# Mutating an antibody Fv against Pecentumvirus thioredoxin

Our target is thioredoxin from Pecentumvirus: MHSVEVVNKEQLADIVSQDKVVLKFYKDNCSPCKIVGMSIEEASSNIKEDITIANVKLETLGEEAFFDFGIKGTPTLLLVEKGIEKKRHSGFISPDDFQEFVK

Our starting antibody Fv, with the heavy and light chains each numbered sequentially, is: VH: QVQLQQSGPRLVRPSQTLSLTCAISGDSISKGNLLWSWIRQSPSRGLEWLGRTYVGSKPFNDYAVSVKSRITVNPDTSRNQFTLQLNSVTPEDTALYYCARILLSSTRPNSQALDYWGQGTLVTVSS VL: QSALTQPASVSGSPGQSITISCTGTSSNLGRYSYVNWYQQHPDKAPKVLLYEDSRRASGVSSRFSGSKSGNTASLTISGLQAEDQADYHCSSLDSNTEIVFGGGTKLTVL

The predicted pose of the binder on its target:
């Protein structure tokens, strides 16, 4: 797995079209966002696939981008395959549950 | 059963440091879905959240803006406890202080419930 | 000065239903957070009553229910009993993930 920080809507559109990507919607001053980041980092040692983790920050992409994806709060994870949302998870996720999430 | 037991001095002089301890039994301070918090209560301000600590794989603290310059919360994993230090106290810091557990929701974003509370410690700041 | 607004007091008779309101803004209770409710008897610590807007904590009677619409949450207590006489506090996260509280509501059972 590798991570990228999304800097604009154009980059986000390119990332979403990939074969398999996890979008992590997050913001500043969000302790659950930090904890989920740690869960993903810990899970990465047990995940064989090279999955892109795209970090989508509220302060960078804006509330309109979050609204367009139906994001009602942070953290929220979306599993997207070839532009199609397959799974969604909001709130805390353990490393083991994240491994299941990306399957 | 989770219990939070508070201890510490009840009288503190102005300009000194308020220091309280919260001992945890029936749970681990290091659980990955838990944070540990300090709250205070006064007749004039009601309940006021002060800060929280997370101990998981990478520890961090969050503090209320109102006290951020004066507060420190220190976890002690070997004793399964955490402390509050509030520096440079004034009579405005006189309050009933509580520790509490925060349980993160695994189904809802932005949900932090204070689901277990300590017994409370009345701290008076006075000459 | 509380971030969430509650009535200072509410009263009711045994057997009646009452509702306690909690009003915030779109930056805390409304869009970005869930309300929690705490019950506090005199000289006792608060205890969680409801969380995630309407979920009852373990051991809490079904007489307690919660709802949220827009920026206003409501705690409803049906079949009032003497032991329900207490202070009730609402709480949510704000947009900075600080925990904010209402001013509290004293419930008197007459």
């Amino acid at each position: 797995m590798h991570s990228v920080e999304v800097v604009n809507k154009e980059q986000l559109a390119d990332i979403v079209s990939q074969d398999k990507v996890v979008l992590k919607f997050y913001k500043d001053n969000c302790s659950p966002c930090k904890i989920v980041g740690m869960s993903i980092e810990e899970a990465s040692s047990n995940i064989k696939e090279d999955i892109t983790i795209a970090n989508v920050k509220l302060e960078t992409l804006g509330e309109e981008a979050f609204f367009d994806f139906g994001i009602k709060g942070t953290p929220t994870l979306l599993l997207v395959e070839k532009g199609i949302e397959k799974k969604r998870h909001s709130g805390f996720i353990s490393p083991d549950d994240f491994q299941e999430f990306v399957k | 059963q989770v219990q939070l037991q508070q201890s510490g001095p009840r009288l503190v002089r102005p300009s000194q440091t308020l220091s309280l301890t919260c001992a945890i039994s029936g749970d681990s301070i290091s659980k990955g879905n838990l944070l540990w918090s300090w709250i205070r209560q006064s007749p004039s301000r009601g309940l006021e959240w002060l800060g929280r600590t997370y101990v998981g794989s990478k520890p961090f603290n969050d503090y209320a803006v109102s006290v951020k310059s004066r507060i420190t919360v220190n976890p002690d994993t070997s004793r399964n406890q955490f402390t509050l230090q509030l520096n440079s106290v004034t009579p405005e810091d006189t309050a009933l202080y509580y520790c509490a557990r925060i349980l993160l929701s695994s189904t809802r974003p932005n949900s932090q419930a204070l689901d277990y509370w300590g017994q409370g410690t009345l701290v008076t700041v006075s000459s | 000065q509380s971030a969430l607004t509650q009535p200072a007091s509410v009263s009711g008779s045994p057997g009646q239903s009452i509702t306690i309101s909690c009003t915030g803004t779109s930056s805390n209770l409304g869009r970005y957070s869930y309300v929690n409710w705490y019950q506090q008897h005199p000289d006792k610590a608060p205890k969680v009553l409801l969380y995630e807007d309407s979920r009852r904590a373990s051991g809490v009677s079904s007489r307690f229910s919660g709802s949220k619409s827009g920026n206003t949450a409501s705690l409803t207590i049906s079949g009032l009993q003497a032991e329900d006489q207490a202070d009730y506090h609402c709480s949510s996260l704000d947009s900075n993930t600080e925990i904010v509280f209402g001013g509290g509501t004293k419930l008197t059972v007459l």

Every structure here, and every call on whether a mutation strengthens, weakens or maintains binding, comes from computation rather than measurement.

## Candidate 1: heavy Arg108Glu

We begin in CDR-H3 with heavy Arg108Glu, which is predicted to stabilize the complex greatly. The arginine only grazes Ser90 and Gly91 of the target, and the glutamate does the same, so direct contacts don't explain the gain. What does change is the charge. The target's sequence has a basic run, Lys86 to Arg88, just before this spot, so we might infer a longer-range electrostatic benefit. This candidate becomes our baseline, the best design so far.

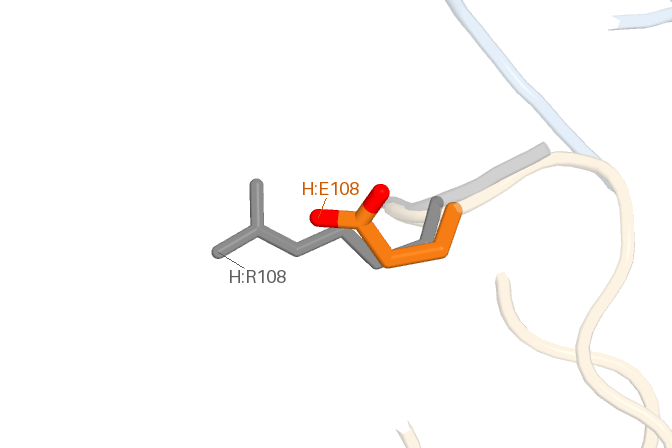
Heavy Arg108Glu, with the old side chain in gray and the new one in orange; target residues, blue in close-ups, are too distant to appear here. These views use one predicted model apiece and draw its polar contacts as dashes; only those that persist from model to model count as bonds in the text.

## Candidate 2: heavy Thr107His

Next door, heavy Thr107His is expected to hurt. Both residues make only glancing contact with target Ser90. Perhaps the loop prefers a small, branched side chain to an imidazole ring, but the contacts give no clear reason. We keep the threonine.

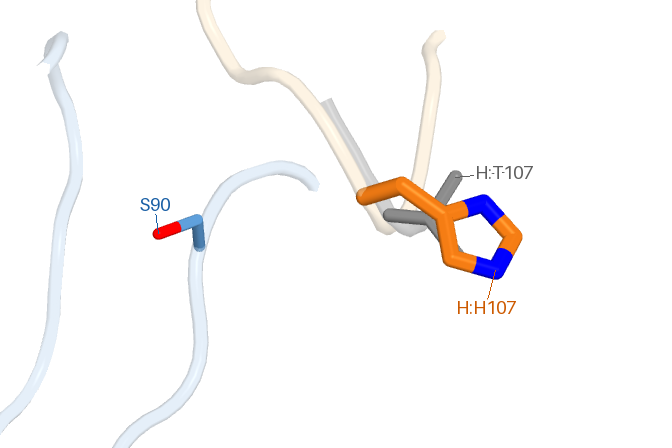
Heavy Thr107His beside target Ser90.

## Candidate 3: heavy Ser105Met

For heavy Ser105Met, the predicted effect is strongly negative. The serine's main chain hydrogen-bonds to the main chain of target Phe92, and methionine preserves that bond. Light Tyr32 even gains contact with target Glu63 and Phe66. One reading is that the longer side chain nudges the antibody into a less favorable fit. Notice that added contacts need not mean a better design. The baseline stands.

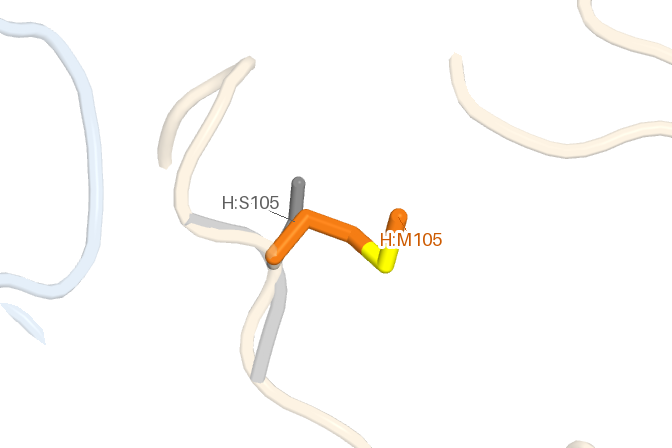
Heavy Ser105Met, with no target residue near enough to be drawn.

## Candidate 4: heavy Ser57Thr

Over in CDR-H2, heavy Ser57Thr is predicted to be tolerated, with no real gain. Serine brushes the target's helical residues Met38 and Glu42, whereas threonine forms a hydrogen bond to Glu42. Such a bond may earn little when water can satisfy the same groups. We stay with serine.

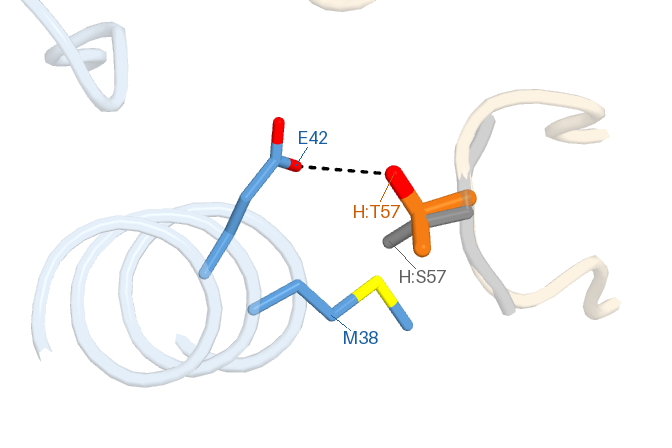
Heavy Ser57Thr with target Met38 and Glu42.

## Candidate 5: heavy Ser106Tyr

Back in CDR-H3, heavy Ser106Tyr is predicted to impair binding severely. The serine lies at the fringe of target His89, Ser90 and Phe92, while the tyrosine rests against Phe92. Pairing aromatic rings sounds attractive, but the bulk may keep the loop from settling along the target's strand. We leave it behind.

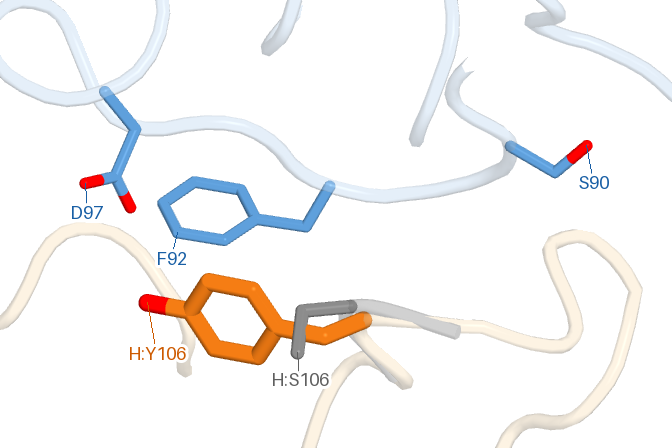
Heavy Ser106Tyr among target Ser90, Phe92 and Asp97.

## Candidate 6: heavy Ala113Arg

Further along that loop, heavy Ala113Arg is predicted to be highly advantageous. Neither alanine nor arginine holds a steady contact with the target, so we look elsewhere. Heavy Ser106 gains a backbone hydrogen bond to target His89, while the framework residue heavy Asp62 loses its salt bridge to target Lys34. The arginine plausibly acts indirectly, by influencing how CDR-H3 sits. It joins heavy Glu108 in the baseline.

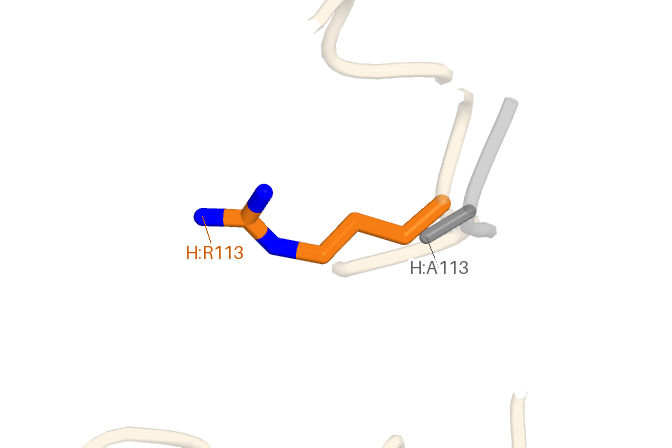
Heavy Ala113Arg, with no target residue within drawing distance.

## Candidate 7: heavy Ser106Thr

With heavy Ser106Thr, predicted binding is essentially unchanged. Threonine retains the backbone hydrogen bond that serine now makes to target His89. Set beside the tyrosine result, this suggests room for an extra methyl group but not for a large ring. Serine remains.

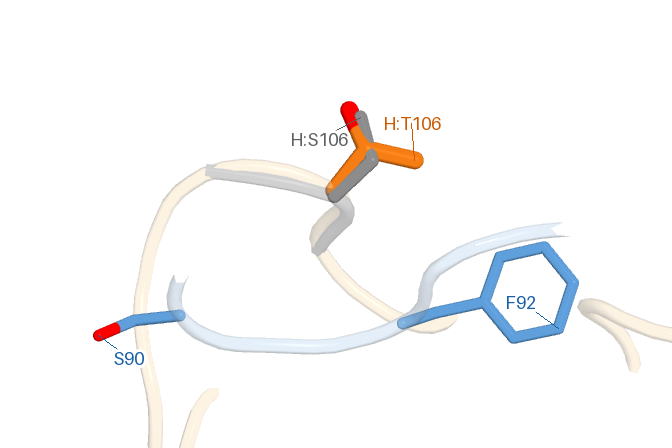
Heavy Ser106Thr alongside target Ser90 and Phe92.

## Candidate 8: heavy Ser57Thr

Now we see heavy Ser57Thr on the baseline that carries heavy Arg113, and its predicted effect is neutral. A faint contact with target Met38 gives way to a faint one with Glu42, this time without a hydrogen bond. The two small hydroxyl residues appear interchangeable here, and the baseline stays as it is.

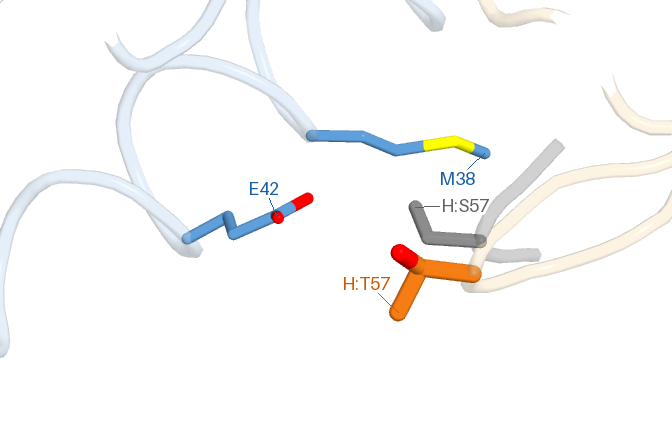
Heavy Ser57Thr near Met38 and Glu42 of the target.

## Candidate 9: light Thr97Gly

Turning to CDR-L3, we come to light Thr97Gly, which is predicted to improve binding. Threonine hydrogen-bonds to the backbone of target Asn29, and glycine gives that up, only skimming the same residue.

The gains appear in CDR-H3. Heavy Leu104 settles against target Pro32, heavy Thr107 forms a main-chain hydrogen bond with the backbone of target Ser90, and heavy Asn110 adds a hydrogen bond to the backbone of target Thr74. Removing a side chain and freeing the light-chain backbone may let the heavy loop seat more closely. We carry the glycine forward.

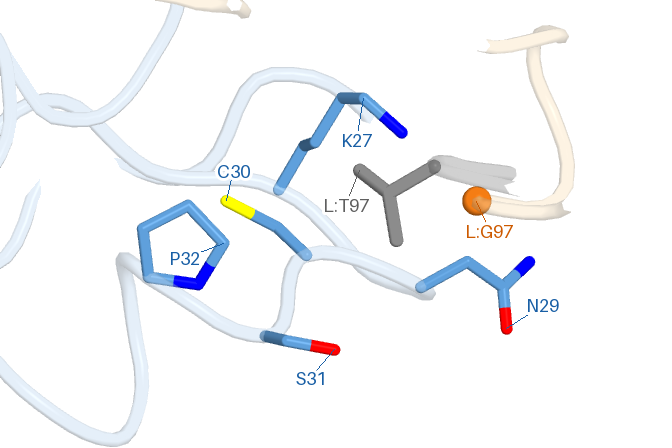
Light Thr97Gly with target Lys27, Asn29, Cys30, Ser31 and Pro32.

## Candidate 10: heavy Pro59Ser

Heavy Pro59Ser, in CDR-H2, is expected neither to help nor to hurt. Neither residue engages the target steadily, although nearby heavy Ser57 comes to lean on target Glu42. The proline's rigidity seems dispensable, but replacing it offers no advantage, so it stays.

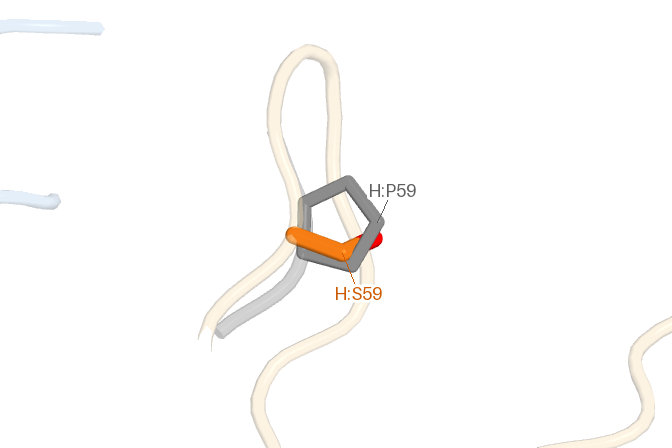
Heavy Pro59Ser, with no target residue close enough to show.

## Candidate 11: heavy Ser105His

Heavy Ser105His is predicted to destabilize the complex sharply. The main-chain hydrogen bond to target Phe92 disappears, leaving histidine in marginal contact with Gly91 and Phe92. The disruption spreads along the loop: heavy Leu104 loses its packing against target Phe92, and heavy Asn110 loses its main-chain pairing with target Thr74. Methionine and histidine differ chemically, yet both fare poorly, which points to size as the likely problem. We keep serine.

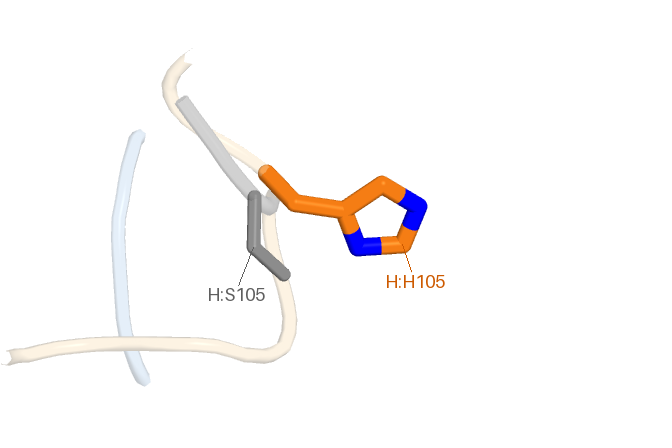
Heavy Ser105His, without any target residue in drawing range.

## Candidate 12: light Asn96Leu

In CDR-L3, light Asn96Leu is predicted to be tolerated, coming out level with the baseline. Either side chain just reaches target Asn29. Its neighbor, light Ser95, loses a backbone hydrogen bond to target Lys27, suggesting that this bond contributes little or that its loss is offset. The mutation is not retained.

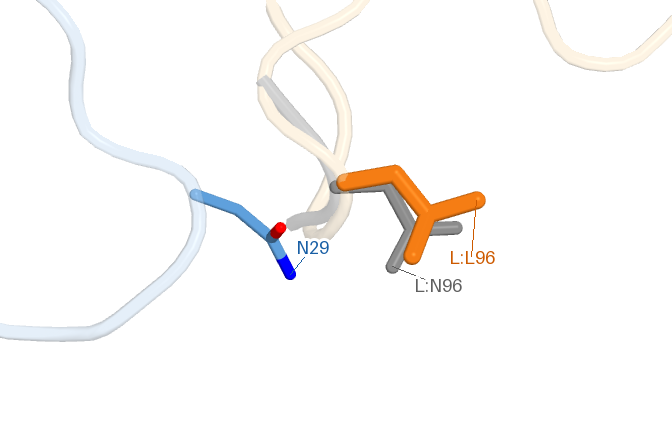
Light Asn96Leu next to target Asn29.

## Candidate 13: heavy Glu108Leu

Returning to CDR-H3, we find that heavy Glu108Leu is predicted to be damaging. Leucine keeps the same tenuous contact with target Ser90 and Gly91, so again the contacts are uninformative. Losing the negative charge is a reasonable explanation, especially as the hydrophobic replacement finds little target surface to bury against. Glutamate stays.

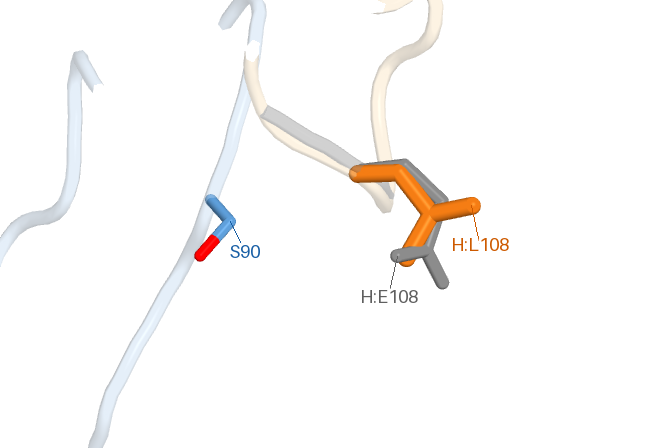
Heavy Glu108Leu beside target Ser90.

## Candidate 14: heavy Asn110Asp

The predicted effect of heavy Asn110Asp is negligible. Asparagine bonds to the backbone of target Thr74 through both its main chain and its side chain. Aspartate keeps the main-chain bond but lacks the amide donor for the other, and it picks up contact with target Pro32. The trade appears to balance, and we hold on to asparagine.

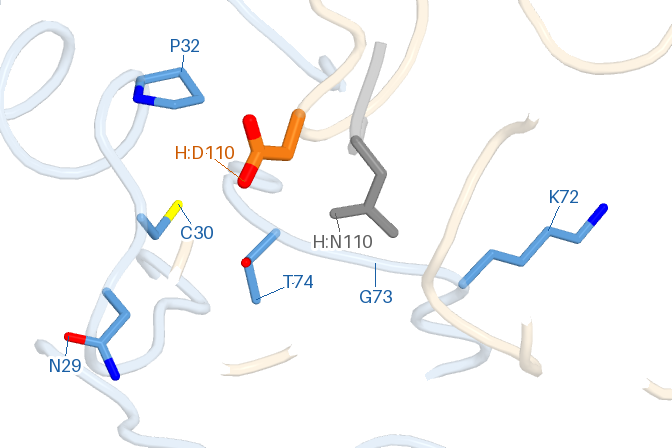
Heavy Asn110Asp amid target Asn29, Cys30, Pro32, Lys72, Gly73 and Thr74.

## Candidate 15: heavy Glu108Lys

Heavy Glu108Lys is predicted to impair binding. Like glutamate, lysine hardly meets target Ser90 and Gly91. However, heavy Thr107 loses its main-chain bond with target Ser90, and heavy Asn110 loses its side-chain bond to the backbone of target Thr74. Glutamate thus outranks arginine, leucine and lysine, which fits a local preference for negative charge. The baseline is unchanged.

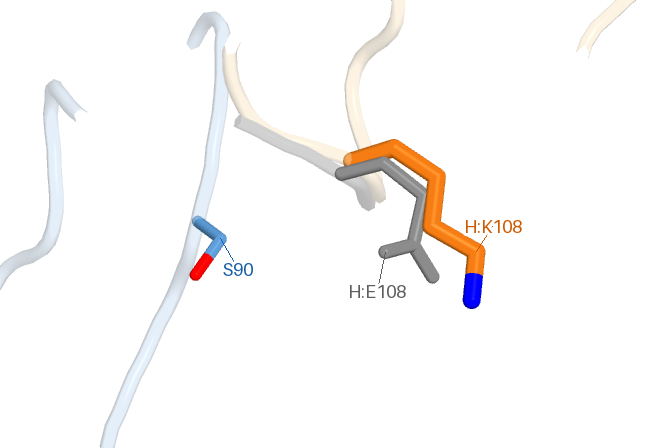
Heavy Glu108Lys with target Ser90.

## Heavy Arg108Glu, heavy Ala113Arg and light Thr97Gly together

Our best design overall carries these three mutations and is predicted to bind far better than the start, with a confidently modelled interface.

Here is its sequence: VH: QVQLQQSGPRLVRPSQTLSLTCAISGDSISKGNLLWSWIRQSPSRGLEWLGRTYVGSKPFNDYAVSVKSRITVNPDTSRNQFTLQLNSVTPEDTALYYCARILLSSTEPNSQRLDYWGQGTLVTVSS VL: QSALTQPASVSGSPGQSITISCTGTSSNLGRYSYVNWYQQHPDKAPKVLLYEDSRRASGVSSRFSGSKSGNTASLTISGLQAEDQADYHCSSLDSNGEIVFGGGTKLTVL

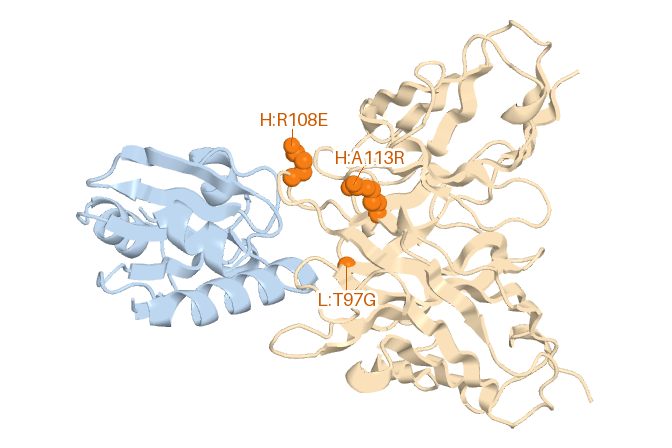
The whole final complex, with the target in pale blue, the antibody in pale orange and the side chains that differ from the start as orange spheres.

So what does this thioredoxin want from a binder? The predictions favor a CDR-H3 that lies close against the target's backbone. Heavy Ser105, Ser106 and Thr107 hydrogen-bond to target Phe92, His89 and Ser90 respectively, and heavy Asn110 bonds to target Thr74. Heavy Leu104 supplies hydrophobic contact with target Pro32 and Phe92, heavy Asn33 also meets Phe92, and heavy Pro109 covers target Gly73, Thr74 and Ser90.

On the target's helix, the favored model sets aromatic heavy Tyr54 and Phe60 against Ile35 and Met38, with heavy Leu35 also contacting target Ile35. Polar links surround them, from heavy Arg52 to target Ser31 and from heavy Lys58 to target Glu41. These antibody positions were not varied, so their roles rest on the modelled structure alone.

Among the positions that were varied, the predictions favor glutamate at heavy 108, arginine at heavy 113 and glycine at light 97, although none makes much direct contact. They are indifferent to the substitutions tried at heavy 57, 59 and 110 and at light 96. They argue against a basic residue or leucine at heavy 108 and, above all, against bulk at heavy 105 to 107, where small hydroxyl side chains appear to let the loop reach the target.